# Substitutions in a minibinder against agkistrodotoxin

The target is agkistrodotoxin, a neutral phospholipase A2 from Gloydius halys.

Target sequence: NLLQFNKMIKEETGKNAIPFYAFYGCYCGGGGQGKPKDGTDRCCFVHDCCYGRLVNCNTKSDIYSYSLKEGYITCGKGTNCEEQICECDRVAAECFRRNLDTYNNGYMFYRDSKCTETSEEC

Starting minibinder sequence: QKIDLDDPEEAKAVADEFFKILKKDGPGREYTKEDKEKMVIMIENADDEIKDLIRKTYLEQKAEQAQ

Predicted starting complex, target first:
Amino acid sequence: NLLQFNKMIKEETGKNAIPFYAFYGCYCGGGGQGKPKDGTDRCCFVHDCCYGRLVNCNTKSDIYSYSLKEGYITCGKGTNCEEQICECDRVAAECFRRNLDTYNNGYMFYRDSKCTETSEEC
Amino acid sequence: QKIDLDDPEEAKAVADEFFKILKKDGPGREYTKEDKEKMVIMIENADDEIKDLIRKTYLEQKAEQAQ
């Protein structure tokens, strides 16, 4: 669920999803439009696409099993939805970690109205 | 017990707390009145699951500051 995802993000990046990732760029926090602004925003774009493929799952609220081993996230056993949701979240949290070096504070409160380029498809 | 994020004054208080986090842990850029207004609007318009995460994050931050 979103609380578990927030915990993954905090563990990987040292930053809470709110305020650092919940309003970032064109795709972090609530879906979006346009072209992802940077690597961090692209992590969110891919994560949104990942959730979008899980059409019969409760991606925000379903509780999955996961563990942290020396900075590695491992998704545990569960329902098919739970395992897939966990994988979406794991990939995004690791993606945020890989893109920390280009994280841009100027994108933290980016308006959808500025996301005017052609929307990228999943 | 429950923070009412539809109340403008409560949403503003929550946003102010998050800007303390940004001042402490951010790369030193000052945040504008417009940035604060954006965060308040986004908090007020968040869906219920995101509002629950906002409330939990706010309460954890307040508890850490009270220590």
């Amino acid at each position: 669920n979103l609380l578990q995802f927030n915990k993954m993000i905090k563990e990987e990046t040292g930053k809470n999803a709110i305020p650092f990732y919940a309003f970032y760029g064109c795709y972090c926090g609530g879906g979006g439009q346009g072209k992802p602004k940077d690597g961090t925003d692209r992590c969110c774009f891919v994560h949104d696409c990942c959730y979008g493929r899980l059409v019969n799952c409760n991606t925000k609220s379903d509780i999955y099993s996961y563990s942290l081993k020396e900075g590695y996230i491992t998704c545990g056993k569960g329902t098919n939805c739970e395992e897939q949701i966990c994988e979406c979240d794991r990939v995004a949290a690791e993606c945020f970690r890989r893109n920390l070096d280009t994280y841009n504070n100027g994108y933290m409160f980016y308006r959808d109205s500025k996301c005017t380029e052609t929307s990228e498809e999943c | 017990q429950k923070i009412d994020l539809d109340d403008p004054e409560e949403a503003k208080a929550v946003a102010d707390e998050f800007f303390k986090i940004l001042k402490k842990d951010g790369p030193g850029r000052e945040y504008t009145k417009e940035d604060k207004e954006k965060m308040v609007i986004m908090i007020e318009n968040a869906d219920d699951e995101i509002k629950d995460l906002i409330r939990k994050t706010y309460l954890e931050q307040k508890a850490e500051q009270a220590q």

All structures here are computational predictions, and each outcome comes from scoring the predicted interface, with nothing measured in the laboratory.

## Step 1: D47S

D47S, in the loop between the binder's second and third helices, is computed to be roughly neutral. D47 forms a salt bridge with target K60, which an uncharged serine cannot do. The variant is not placed on the target with confidence, however, so this says little about the value of the bridge. The starting design is retained.

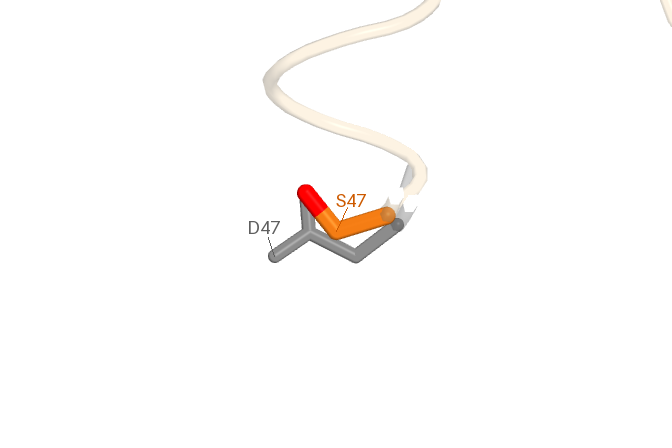
D47S with the old binder laid onto the new pose, the old side chain gray and the new one orange; target residues, blue in close-ups, are too distant to be drawn here. In every panel, a dashed line is a polar contact in that particular model; some don't hold up in repeat predictions, and the text doesn't count them.

## Step 2: A46R

A46R, in the same loop, is slightly superior by the score. Alanine has no consistent contact with the target, whereas arginine hydrogen-bonds to the backbone of target A22 and lies against target F23. Binder M42 also gains contact with target Y110, and binder I43 with target F23. Arginine's reach probably helps, since it can offer a hydrogen bond across a gap. A46R is carried forward.

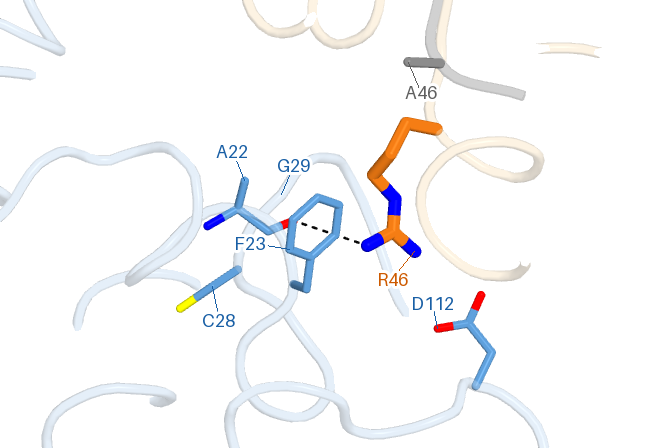
A46R with target A22, F23, C28, G29 and D112.

## Step 3: I50M

In the third helix, I50M is computed to be favorable. Isoleucine only grazes target L2 and G29, while methionine settles against G29. Glycine leaves its backbone exposed, and a flexible, unbranched side chain may fit that surface better. Binder D35, R46 and L53 gain contacts with target F109, G30 and L2, respectively, although binder I54 eases away from target I18. The best design so far now carries A46R and I50M.

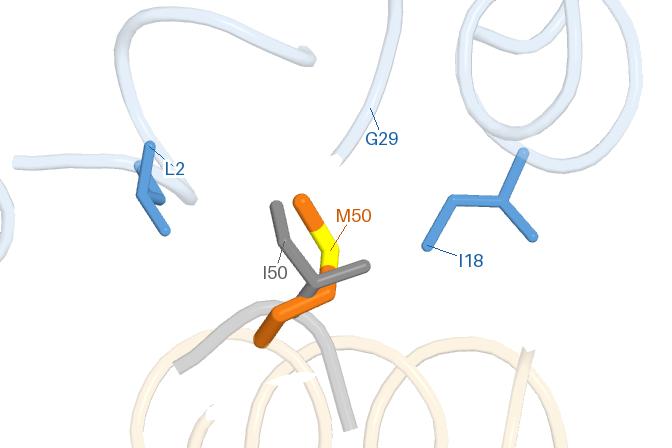
I50M with target L2, I18 and G29.

## Step 4: R46I

The loop substitution R46I is far inferior by the score. In the best design so far, R46 hydrogen-bonds to the backbone of target A22 and G29 and rests against target G29 and G30. Isoleucine's side chain cannot form such bonds, and its branched, nonpolar bulk may sit poorly beside exposed backbone. The variant has no reliable placement, so this explanation is tentative. R46 stays.

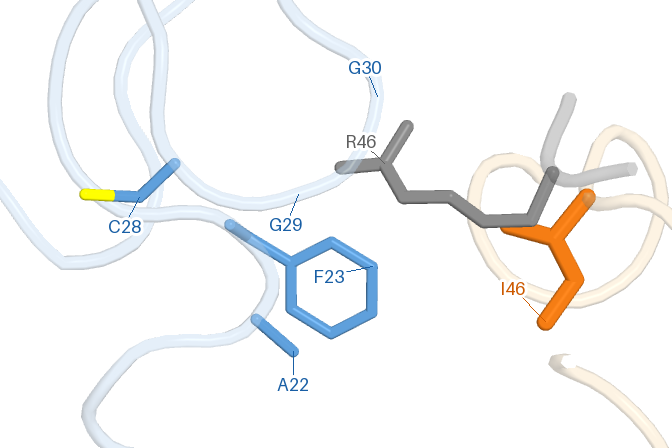
R46I with target A22, F23, C28, G29 and G30.

## Step 5: F19M

F19M, in the first helix, leaves the score essentially unchanged. The phenylalanine ring rests against target F109, which methionine only brushes. Meanwhile, binder Y31 gains a hydrogen bond to target N105 and contact with target M108, binder I54 returns to target I18, and binder K38 loses target R111. These shifts may offset one another. The binder keeps F19.

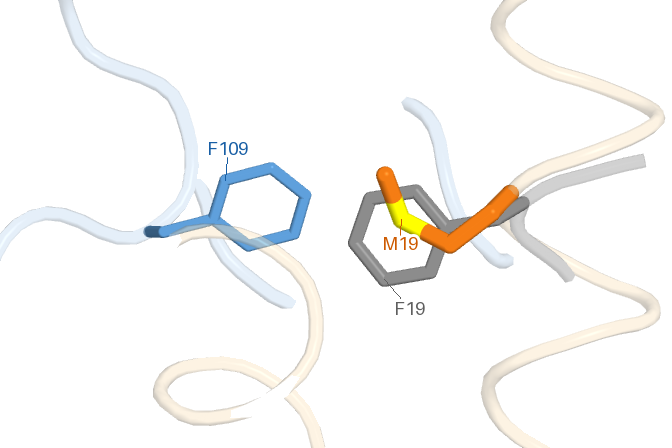
F19M beside target F109.

## Step 6: E49L

E49L, in the third helix, is computed to be unfavorable. Both side chains lie against target K60, but only glutamate complements the lysine's positive charge, which may matter even without a salt bridge. Among other shifts, binder R46 trades its packing against target G29 and G30 for F23, and binder I21 loses target P19. The substitution is dropped.

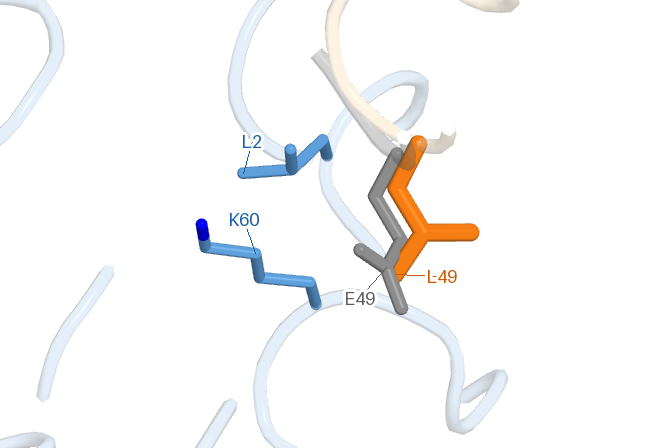
E49L with target L2 and K60.

## Step 7: M39Q

In the second helix, M39Q is inferior by the score. Methionine sits against target F23 and F109, aromatic rings that suit its pliable, nonpolar side chain. Glutamine is similar in length, but its amide is probably costly to bury there. Its own contacts cannot be judged because the predicted arrangement is uncertain. M39 is kept.

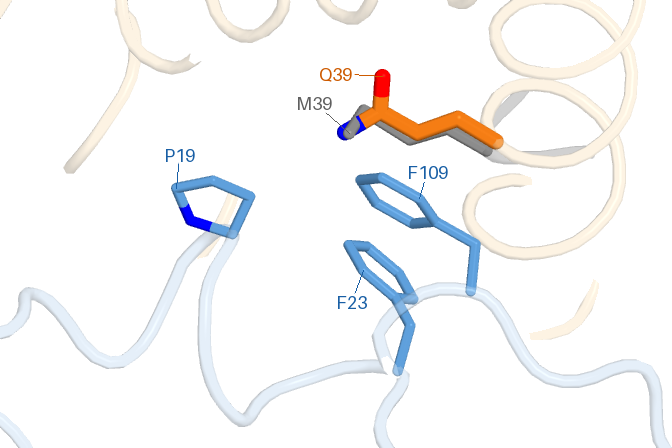
M39Q with target P19, F23 and F109.

## Step 8: K38V

K38V, also in the second helix, is computed to be unfavorable. Lysine and valine both contact target F109 and R111, so the immediate partners do not explain the result. Valine is less suited to a helix and may disturb the local geometry. Despite some gains elsewhere, binder D35 loses target F109 and binder R46 loses target G30. K38 remains.

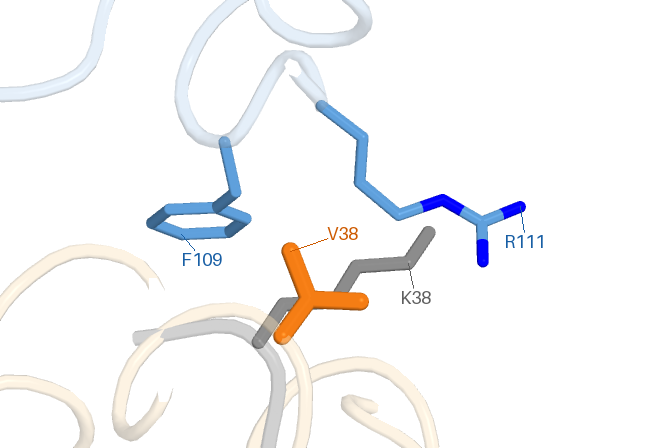
K38V with target F109 and R111.

## Step 9: R29Y

R29Y, in the loop after the first helix, is inferior by the score. Arginine only skims target N105 and F109, while tyrosine makes fuller contact with target N105 and G106. A few contacts form elsewhere, but binder I21, P27 and D35 lose target P19, N105 and F109, respectively. The ring may win its place at its neighbors' expense, and it is not adopted.

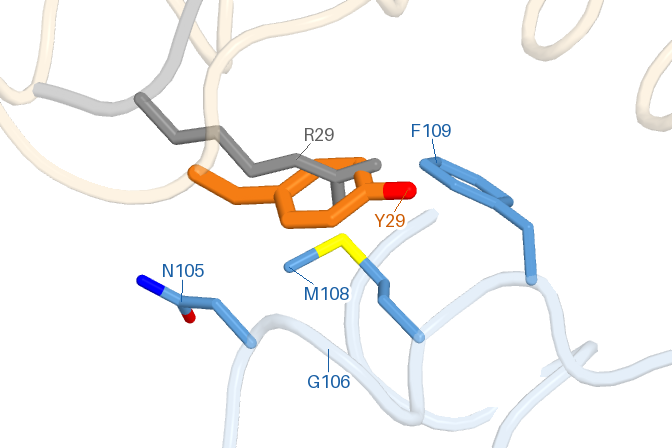
R29Y with target N105, G106, M108 and F109.

## Step 10: R46S

R46S, in the loop after the second helix, scores about level with the best design so far. Serine has no persistent target contact, giving up arginine's hydrogen bonds to target A22 and G29. Binder K38 gains a hydrogen bond to the backbone of target Y110, which may compensate. Since serine is tolerated, isoleucine's large penalty probably reflects its shape or nonpolar bulk more than the missing bonds. R46 is retained.

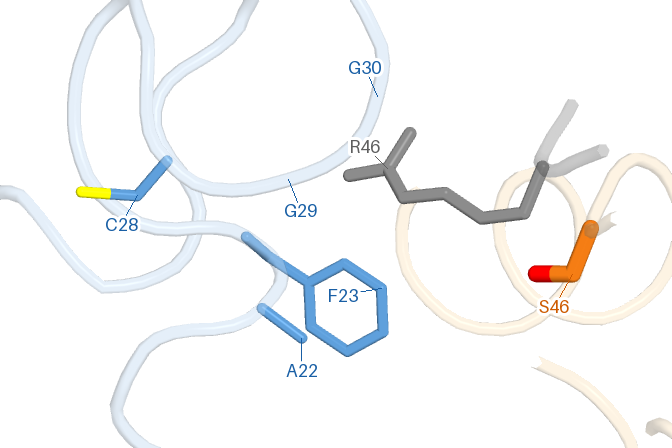
R46S with target A22, F23, C28, G29 and G30.

## Step 11: M50K

In the third helix, M50K is computed to be unfavorable. Methionine lies against target G29. Lysine is also long and flexible, but it may bring a charge to a spot that has no partner for it. The variant's position on the target is too uncertain to confirm this. M50 stays.

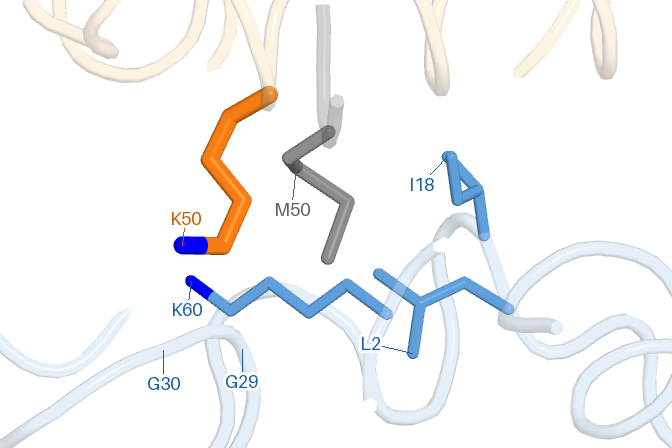
M50K with target L2, I18, G29, G30 and K60.

## Step 12: I54A

I54A, a turn further along the third helix, is inferior by the score. Both residues make only glancing contact with target I18, so direct contacts offer little explanation. Isoleucine may instead support the binder's own helix packing. With alanine, binder M50 gains target L2 and I18, while binder F18 loses target P19 and binder Y31 and D35 lose target F109. I54 is kept.

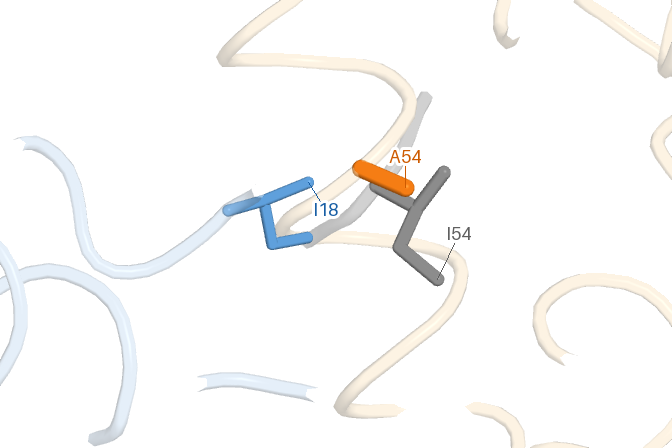
I54A beside target I18.

## Step 13: L22I

L22I, in the first helix, is computed to be unfavorable. Both isomers contact the hydrophobic patch of target P19, F20, M108 and F109. Isoleucine branches closer to the backbone, which may alter how the helices seat. Consistent with that, binder D35 and K38 lose target F109, and K38 also loses target R111, although binder E49 gains a salt bridge to target K60. The binder keeps L22.

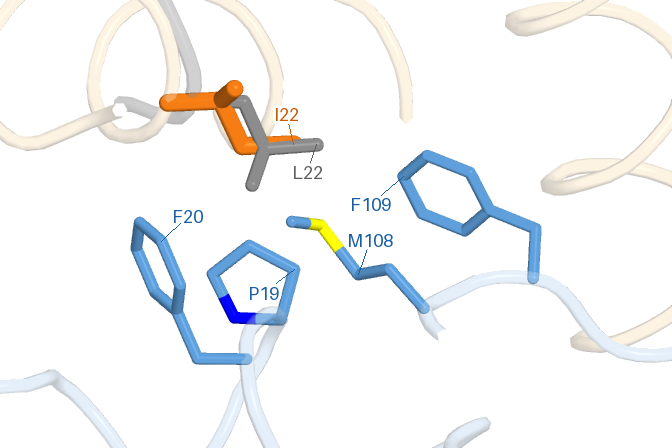
L22I with target P19, F20, M108 and F109.

## Step 14: R29E

The charge reversal R29E, in the binder's first loop, is inferior by the score. Arginine's light contacts with target N105 and F109 disappear, and glutamate finds no lasting partner. Binder K38 and R46 also lose target R111 and G30, respectively. With tyrosine unfavorable too, arginine may help shape this loop, though its sparse contacts leave the cause open. R29 remains.

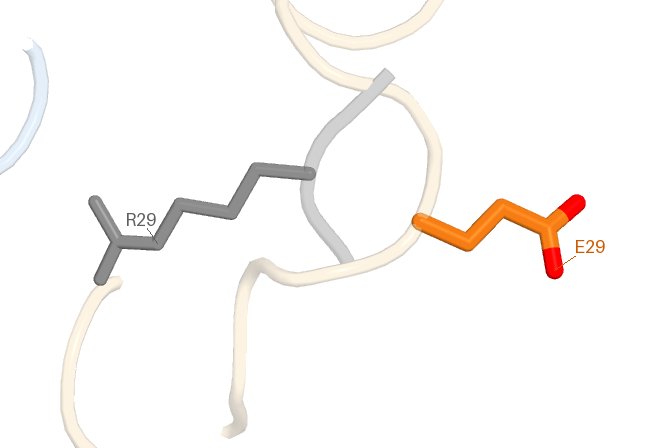
R29E with the old binder laid onto the new pose and no target residue near enough to draw.

## Step 15: M42K

M42K, in the second helix, is computed to be strongly favorable. Methionine lies against target F23, F109 and Y110. Lysine preserves those contacts and adds hydrogen bonds to the backbone of target F23, G25 and Y110, along with a salt bridge to target D112. Binder E34 also gains a salt bridge to target R111.

The likely explanation is that both parts of lysine are put to use. Its hydrocarbon stem stands in for methionine against the rings, while its positive tip meets backbone carbonyls and a carboxylate that can repay the cost of leaving water. M42K joins A46R and I50M in the best design so far.

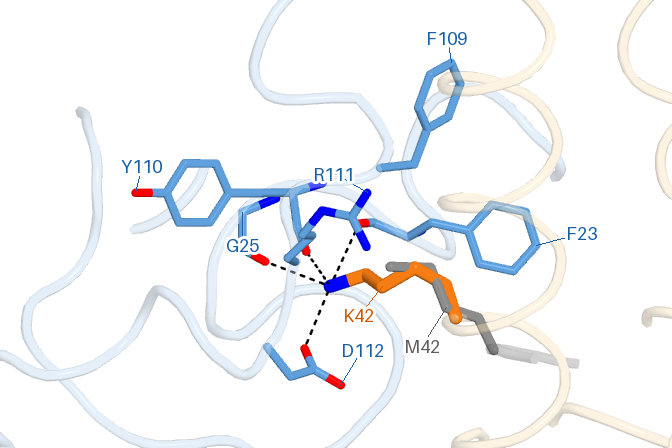
M42K with target F23, G25, F109, Y110, R111 and D112.

## Step 16: K42Y

At the same helix position, K42Y is far inferior by the score. Tyrosine still contacts target F23 and F109 and hydrogen-bonds to the backbone of target Y110. It loses the bonds to target F23 and G25 and the salt bridge with target D112. As with methionine, contact with the rings seems unable to replace a compact, positively charged tip. K42 stays.

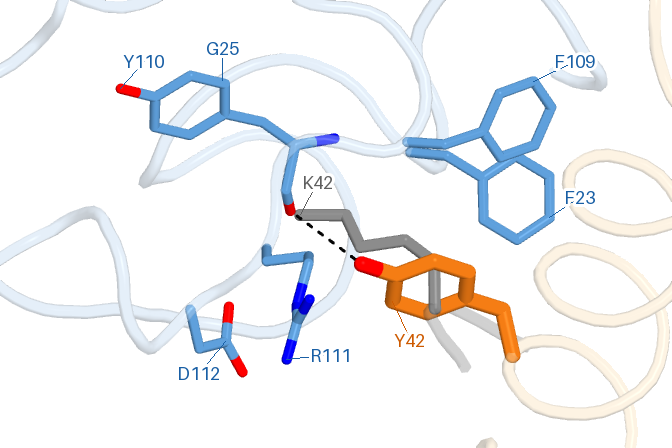
K42Y with target F23, G25, F109, Y110, R111 and D112.

## Step 17: T57S

T57S, in the third helix, is computed to be about neutral. Both residues contact target I18, suggesting that threonine's extra methyl group adds little. Binder L53 regains target I18, while binder F18 and R46 lose target F23. The substitution is not carried forward.

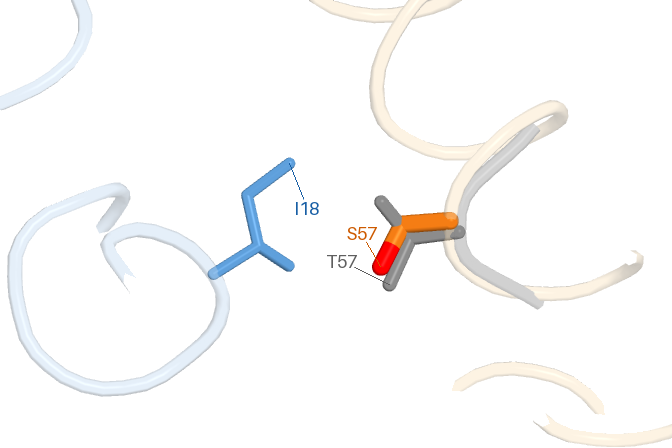
T57S beside target I18.

## The resulting design and what the target wants

The best design overall combines M42K, A46R and I50M. It is far superior to the starting design by the score, and its interface is predicted with moderate confidence.

Final sequence: QKIDLDDPEEAKAVADEFFKILKKDGPGREYTKEDKEKMVIKIENRDDEMKDLIRKTYLEQKAEQAQ

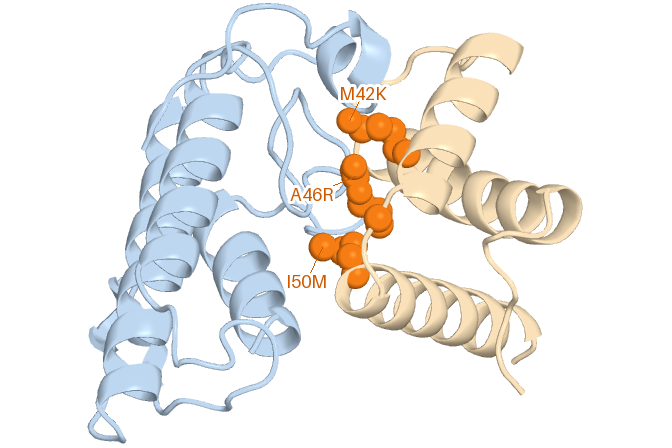
The whole final complex, with the target pale blue, the binder pale orange and the side chains from M42K, A46R and I50M as orange spheres.

Above all, the predictions favor lysine at binder position 42, where it crosses an aromatic surface to reach target D112 and the backbone of target F23, G25 and Y110. Methionine and tyrosine both fall far short of it.

Around that anchor, they favor nonpolar side chains of particular shapes: binder L22 against target P19, F20, M108 and F109, binder M39 against target F23 and F109, and binder M50 against target G29. Among charged binder residues, glutamate is preferred at 49, beside target K60. Arginine at 46 offers a small advantage over alanine, although serine does about as well. F19M and T57S are tolerated, as is D47S, with less certainty.

The predictions argue against glutamine at binder position 39, lysine at 50, leucine at 49, and branching next to the backbone at 22, 38 and especially 46. They also favor keeping binder R29 and I54, whose replacements are unfavorable even though both make only light contact with the target at the steps where they are changed.